User: My target is the toxin-binding domain of an antitoxin Xre/MbcA/ParS-like protein from Lysobacter ruishenii.

Target: MDGADGTASEVAPGEVLAKAVGRAAAWLGLSDQELLQALELQAPSGELEAGSTAWHSALSLIHLAYRLEHLAGDQHGAQQWLRGSNVGLGRPPIERLVEPGGASALLDYTHTFYR

Starting binder: SPSTESMKRFMSKIFDPEDVVAFALILLEEMRERDEDGDDDDDRTRSLRFVAEMAEAVEKVLKEEE

The predicted pose of the binder on its target:
């Protein structure tokens, strides 16, 4: 056996999550600064610390991207939803997203529409 | 509610194939740690349920590859 030589690699969980949330953010059309704010980070990081605020915010943001795809129907619709006026929130959702706890708050908000 | 096929399509947009197993392990550990808290935070519970569904979809794909 062994076609596995050199293919077994250790993948750090924090690097996996950092890469995934970066792609979710890009899919949603977030700028680098908006992503840093949503994760409550001061600077870009290639690895998120388990249990940190950024780690939990990243999981929430990935979940939000999935939900918005279904609610809005496609990527463009999800991006428009984030930046357009929103009567229920009283401001564009992107403004809430970049505040502390924003991804989790938007998940809670959209839950009432996902019924 | 998400289906396995919908979740698989979403995962293909966000994850490199080599990262999928590692992500599933992140999700399973988060679900395990959070299940012990009870119902003191509905948003957190919903996020963990979503995460568990992703982990189940990944595990199912890996078993089918065997």
């Amino acid at each position: 056996m062994d076609g596995a030589d050199g293919t077994a690699s250790e993948v750090a969980p924090g690097e996996v999550l950092a890469k995934a949330v970066g792609r979710a953010a890009a899919w949603l059309g977030l700028s680098d600064q908006e992503l840093l704010q949503a994760l409550e980070l001061q600077a870009p990081s290639g690895e998120l610390e388990a249990g940190s605020t950024a780690w939990h915010s990243a999981l929430s943001l990935i979940h939000l991207a999935y939900r918005l795809e279904h609610l809005a129907g496609d990527q463009h619709g999800a991006q428009q939803w984030l930046r357009g006026s929103n009567v229920g929130l009283g401001r564009p959702p992107i403004e809430r997203l970049v505040e502390p706890g924003g991804a989790s708050a938007l998940l809670d908000y959209t839950h009432t529409f996902y019924r | 509610s998400p289906s396995t096929e919908s979740m698989k399509r979403f995962m293909s947009k966000i994850f490199d194939p080599e990262d999928v197993v590692a992500f599933a392990l992140i999700l399973l550990e988060e679900m395990r740690e959070r299940d012990e808290d009870g119902d003191d935070d509905d948003d957190r519970t919903r996020s963990l349920r979503f995460v568990a569904e992703m982990a189940e979809a990944v595990e199912k794909v890996l078993k089918e590859e065997e």

How does the binder sit?

Advisor: Its three helices meet a mostly helical surface. Binder Phe10, Ile14, Phe23, Ile26 and Phe50 cover target residues including Val16, Ala20, Trp55, Leu59, Ile62 and Tyr66, while salt bridges reach target Lys19, Arg23, Glu69 and Asp108. All structures and outcomes here are computed, not measured.

User: Binder Phe10, in helix 1, touches target Ile62, Ala65 and Tyr66; Glu30, in helix 2, touches Leu59 and hydrogen-bonds to Trp55. Is Phe10→Leu/Glu30→Lys a gain-of-binding mutant?

Advisor: No, predicted binding is about the same, so the start remains the working design. The pose shifts: Leu10 meets target Trp27 and Tyr66, and Lys30 keeps only Leu59. New contacts elsewhere may offset the losses.

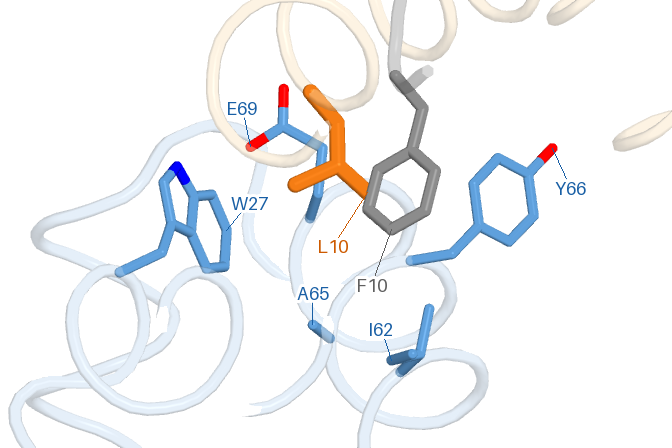
Phe10→Leu near target Trp27, Ile62 and Tyr66, with the old side chain gray, the new orange and target residues blue. Dashes in these pictures mark polar contacts in a single prediction; the description keeps to bonds found in a majority of the models.

User: Binder Ala22, in helix 2, grazes target Val11 and Val16; Asp43, in helix 3, sits near Asp108. Would Ala22→Ile/Asp43→Phe help or hurt?

Advisor: It is predicted to help, and becomes the working design. Ile22 rests against target Pro13 and Val16, while Phe43 finds no lasting partner. Added nonpolar contact, relief of like-charge repulsion, or both could be responsible.

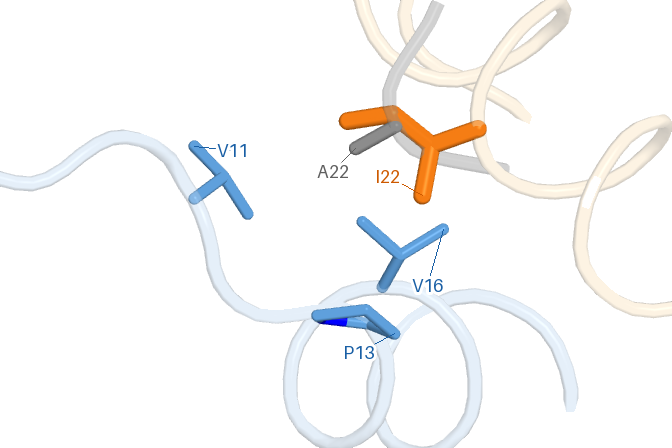
Ala22→Ile beside target Val11, Pro13 and Val16.

User: Binder Phe15, in the first loop, touches target Ala20; Glu53, in helix 3, hydrogen-bonds to Tyr66. Does Phe15→Met/Glu53→Asp tighten or loosen the modelled complex?

Advisor: Neither, so it is not kept. Met15 only brushes target Ala20 and Arg23, and the shorter Asp53 loses Tyr66. The contacts don't explain why this is tolerated.

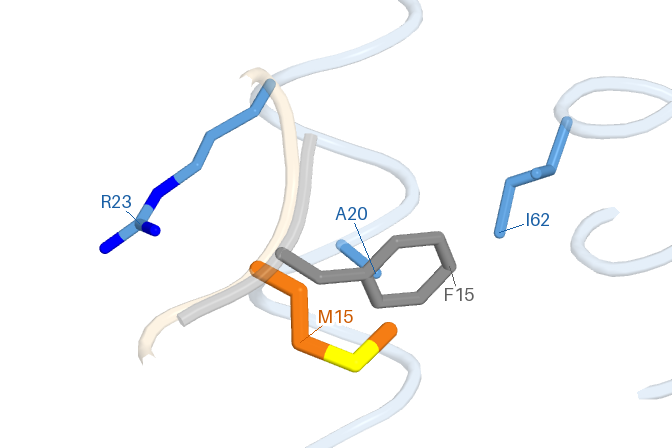
Phe15→Met near target Ala20 and Arg23.

User: Binder Ile26, in helix 2, contacts target Pro13, Trp55 and Leu59; Arg49, in helix 3, skims Tyr114. Should I worry about Ile26→Phe/Arg49→Val?

Advisor: Yes, binding is predicted to worsen. Phe26 trades target Leu59 for Ala50, Val49 has no steady contact, and binder Ile22 and Phe23 each lose a partner. The larger ring may unsettle helix 2.

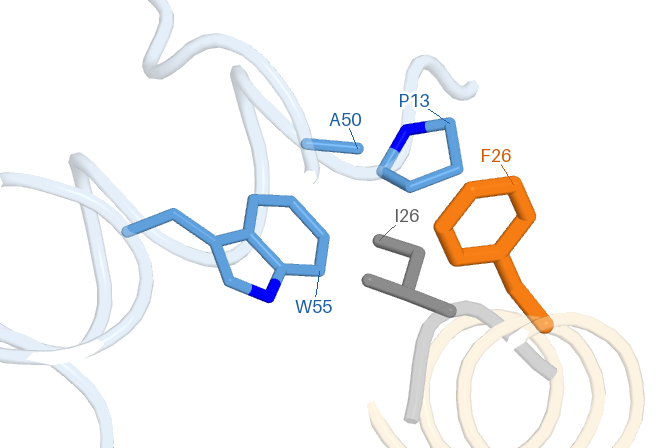
Ile26→Phe near target Pro13, Ala50 and Trp55, with the old binder laid onto the new pose.

User: Binder Asp19, in helix 2, touches target Val16 and pairs with Lys19, while Phe15 lies on Ala20. Does Phe15→Tyr/Asp19→Trp leave binding intact?

Advisor: No, predicted binding is severely impaired, and no reliable placement emerges. Replacing a salt bridge with a bulky ring could be costly, as could a hydroxyl near a nonpolar patch.

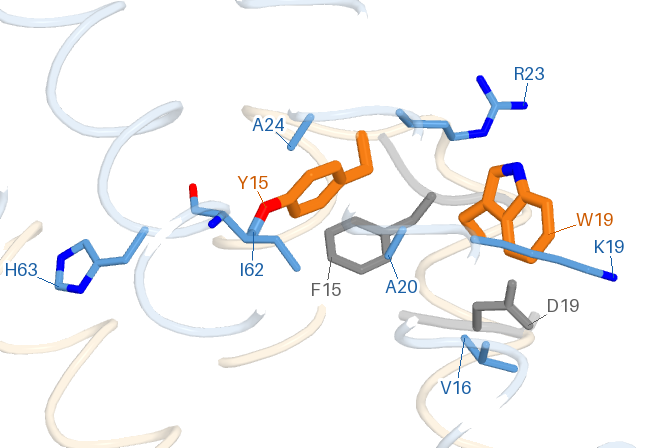
Phe15→Tyr and Asp19→Trp near target Val16, Lys19 and Ala20.

User: Binder Lys13, in helix 1, now only grazes target Arg23, Trp27 and Glu69; Asp35, in helix 2, has no regular partner. Does Lys13→Arg/Asp35→Glu count as a gain?

Advisor: Yes, it gains predicted binding and becomes the working design. Arg13 lies against target Trp27 and forms a salt bridge with Glu69, while Glu35 stays uninvolved. Arginine's flat, charged tip probably suits an aromatic ring beside an acid.

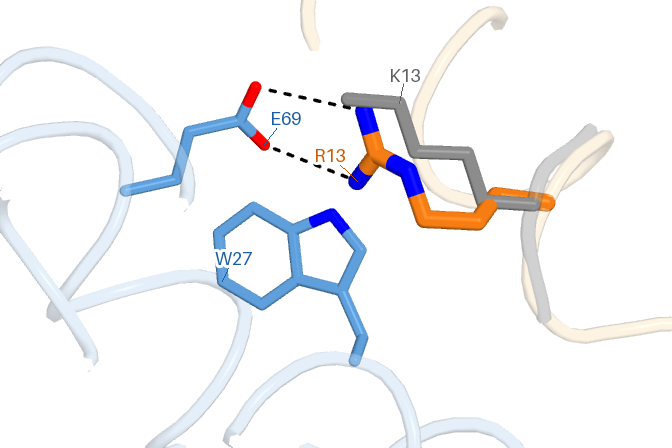
Lys13→Arg with target Trp27 and Glu69.

User: Binder Phe10 still covers target Ile62, Ala65 and Tyr66; Arg46, in helix 3, touches His111. Would Phe10→Leu/Arg46→His help or hurt?

Advisor: The prediction is that it hurts. Leu10 moves to target Trp27 and Glu69, His46 hardly reaches His111, and binder Arg13 loses its salt bridge. Leu10 was tolerated in an earlier mutant, so His46 or the disturbance to the newer Arg13 may matter.

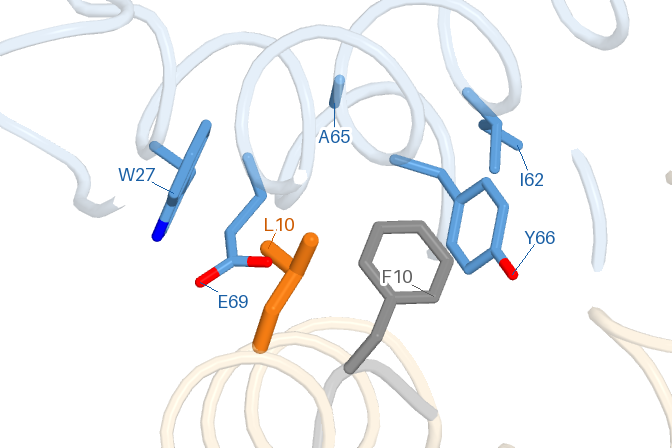
Phe10→Leu among target Trp27, Ile62, Tyr66 and Glu69.

User: Binder Ser6, in helix 1, now just brushes target Tyr66; loop residue Asp39 has no stable contact. Does Ser6→Arg/Asp39→Leu tighten or loosen things?

Advisor: It tightens the modelled complex and becomes the working design. Arg6 lies along target Tyr66 and His70, hydrogen-bonding to the latter. Its reach is a plausible reason, though Leu39, still without a partner, could contribute indirectly.

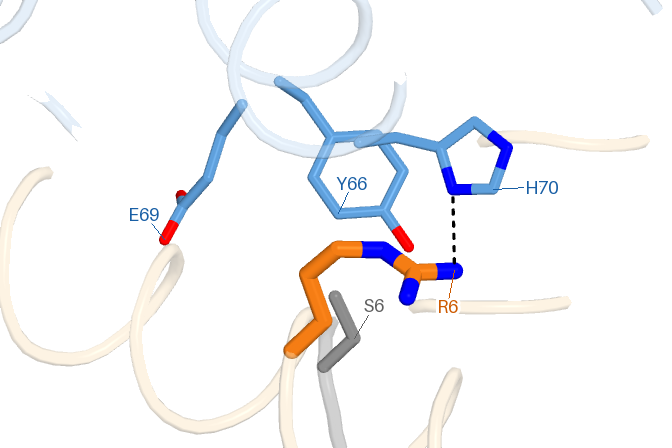
Ser6→Arg beside target Tyr66, Glu69 and His70.

User: Binder Phe15 rests on target Ala20; Leu25, in helix 2, makes no steady target contact. Might Phe15→Pro/Leu25→Glu wreck binding?

Advisor: Yes, predicted binding falls sharply. Pro15 leaves target Ala20 and merely skims Arg23, Glu25 remains uninvolved, and binder Arg46 loses its bridge to target Asp108. Proline may distort the loop, or Glu25 may destabilize the binder.

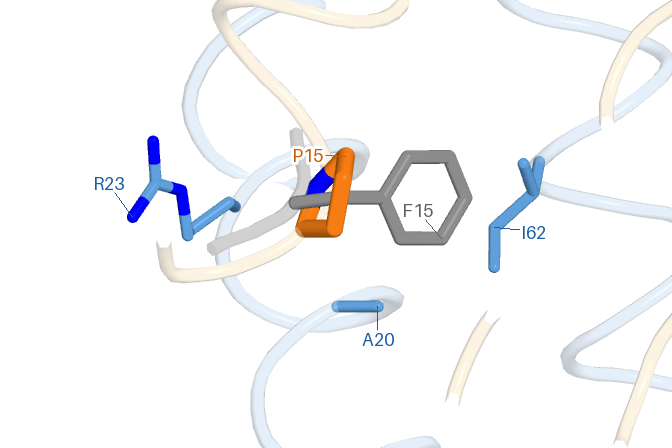
Phe15→Pro near target Ala20 and Arg23.

User: Binder Ser12, in helix 1, has no partner; Phe50, in helix 3, touches target His63 and Tyr66. Does binding survive Ser12→Lys/Phe50→Leu intact?

Advisor: No, it is predicted to weaken. Leu50 keeps target His63 but loses Tyr66, and Lys12 adds no contact. Spanning both rings may take an aromatic side chain.

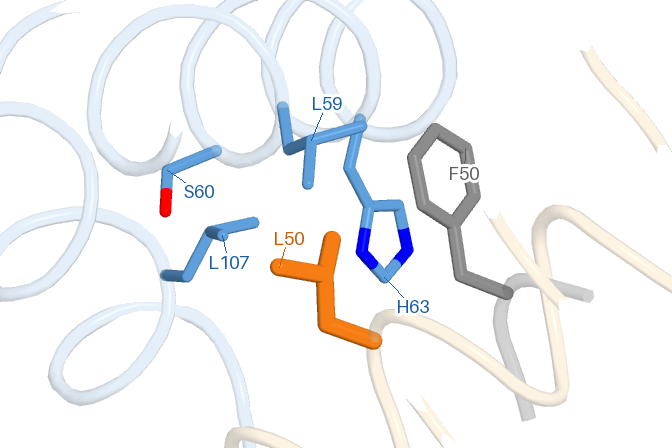
Phe50→Leu near target Leu59 and His63, with the old binder laid onto the new pose.

User: Binder Ile22 now contacts target Val11, Pro13 and Val16; Val51, in helix 3, has no lasting target contact. Is Ile22→Thr/Val51→Ser a gain?

Advisor: No, it is a large predicted loss. Thr22 keeps target Pro13 and Val16, Ser51 adds nothing, and binder Phe23 and Glu53 lose contacts. So modest a difference at 22 suggests Val51 may support the binder's fold.

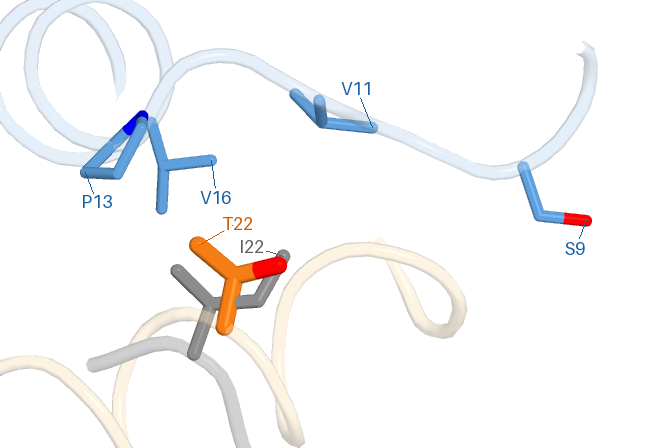
Ile22→Thr beside target Val11, Pro13 and Val16.

User: Binder Glu29, in helix 2, has no partner, and Phe10 touches target Ile62, Ala65 and Tyr66. Would Phe10→Met/Glu29→Leu help or hurt?

Advisor: It is expected to hurt. Met10 retains target Ile62 and Tyr66 but misses Ala65, and Leu29 stays out of contact. Methionine may fill this patch less well, though Leu29 could share the blame.

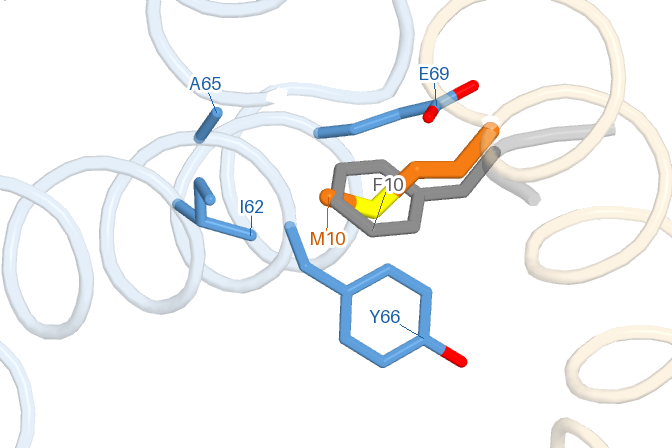
Phe10→Met near target Ile62, Ala65 and Tyr66.

User: Binder Arg6 engages target Tyr66 and His70; Ile22 covers Val11, Pro13 and Val16. Does Arg6→Gln/Ile22→Ser tighten or loosen the complex?

Advisor: Neither in the model, so the working design stays. Gln6 keeps both partners, adds target Glu69 and hydrogen-bonds to Tyr66's backbone, while Ser22 just grazes Ser9 and Val16. Either glutamine compensates or Ile22 matters less than its contacts suggest.

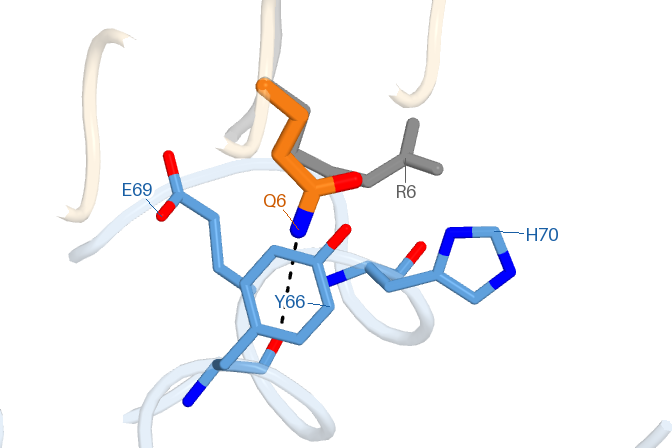
Arg6→Gln with target Tyr66, Glu69 and His70.

User: Binder Arg6 hydrogen-bonds to target His70, and Phe50 spans His63 and Tyr66. Should Arg6→Tyr/Phe50→Thr worry me?

Advisor: Yes, binding is predicted to be far worse. Tyr6 stays against target Tyr66 and His70 but hydrogen-bonds to Glu69 instead. Thr50 holds only His63, and binder Phe23 slips off target Leu59 and Ile62. Losing the ring at 50 seems the likelier cause.

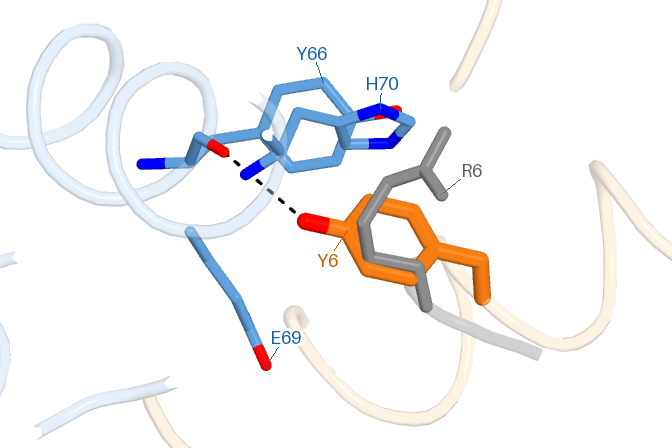
Arg6→Tyr with target Tyr66, Glu69 and His70.

User: Binder Phe23, in helix 2, now contacts target Leu17, Leu59 and Ile62, with Phe50 on His63 and Tyr66. Does Phe23→Met/Phe50→Thr leave binding intact?

Advisor: No, predicted binding drops steeply. Met23 reaches only target Val16 and Thr50 only Tyr66, while binder Arg6 loses target His70. Removing both rings probably hollows out the interface.

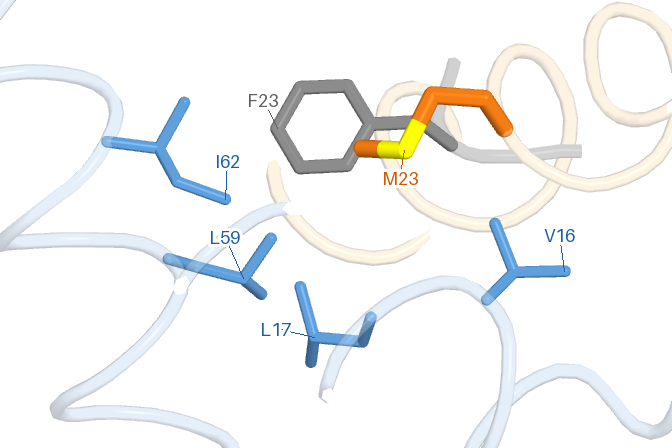
Phe23→Met near target Val16, Leu17, Leu59 and Ile62.

User: With binder Phe15 on target Ala20, and Phe50 on His63 and Tyr66, is Phe15→Asp/Phe50→Asn a gain-of-binding mutant?

Advisor: No, it loses heavily in the prediction, and the binder cannot be placed with confidence. Small polar side chains are probably poor substitutes for these rings.

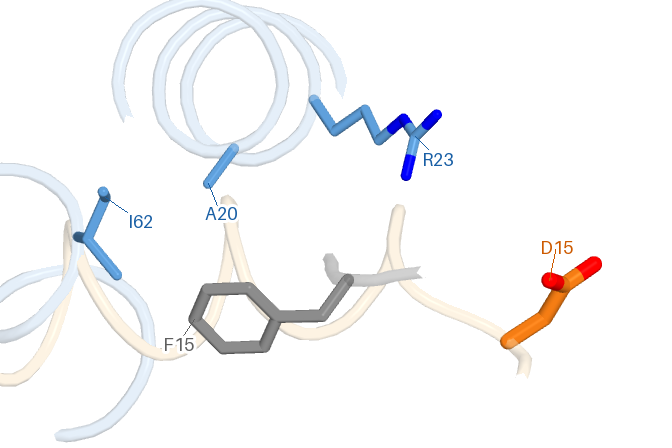
Phe15→Asp near target Ala20 and Arg23, with the mutant laid onto the earlier design's pose.

User: Binder Arg13 engages target Trp27 and Glu69; Phe23 covers Leu17, Leu59 and Ile62. Would Arg13→Asn/Phe23→His help or hurt?

Advisor: It is predicted to hurt badly. Asn13 loses the salt bridge and only brushes target Arg23 and Trp27, while His23 skims Val16, Leu17 and Ala20. Asparagine is probably too short, and histidine too polar for this patch.

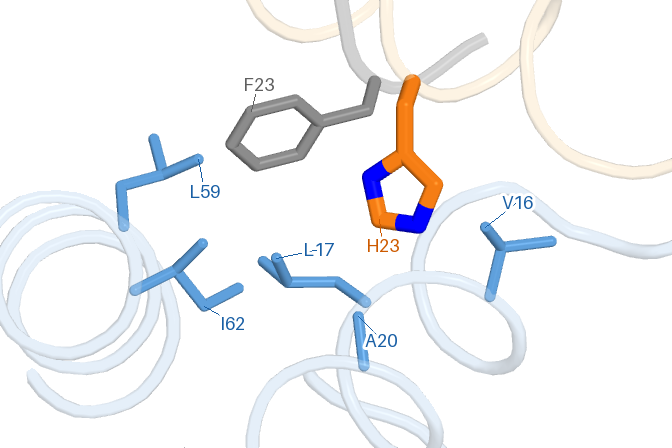
Phe23→His near target Leu17, Leu59 and Ile62.

User: Which design is best overall?

Advisor: The working design carrying Ser6→Arg/Lys13→Arg/Ala22→Ile/Asp35→Glu/Asp39→Leu/Asp43→Phe. Its interface is confidently modelled, and its predicted binding is far better than the start's.

Final binder: SPSTERMKRFMSRIFDPEDVVIFALILLEEMREREEDGLDDDFRTRSLRFVAEMAEAVEKVLKEEE

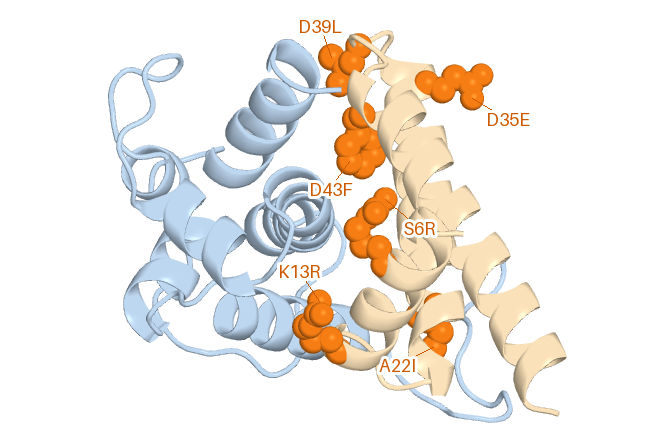
The final complex, target pale blue and binder pale orange, with side chains that differ from the start as orange spheres.

User: So what does this target want?

Advisor: The predictions favor a nonpolar center: binder Phe23 on target Leu17, Leu59 and Ile62, Phe50 across His63 and Tyr66, Phe10 on Ile62, Ala65 and Tyr66, and Ile26 by Trp55. Binder position 15 suits phenylalanine or methionine, and 22 takes isoleucine but seems more forgiving.

Around the edge, they favor binder Arg13 at target Trp27 and Glu69, and arginine or perhaps glutamine at 6 to reach target His70. The best design also keeps binder Asp16 and Asp19 by target Lys19 and Arg23, and binder Arg46 by target Asp108.

They disfavor replacing Phe23 or Phe50 with smaller or polar residues, enlarging 19 or 26, proline or aspartate at 15, and possibly an acid at 43 or polar residues at 25 and 51. Because the changes come in pairs, each single-position preference remains an inference.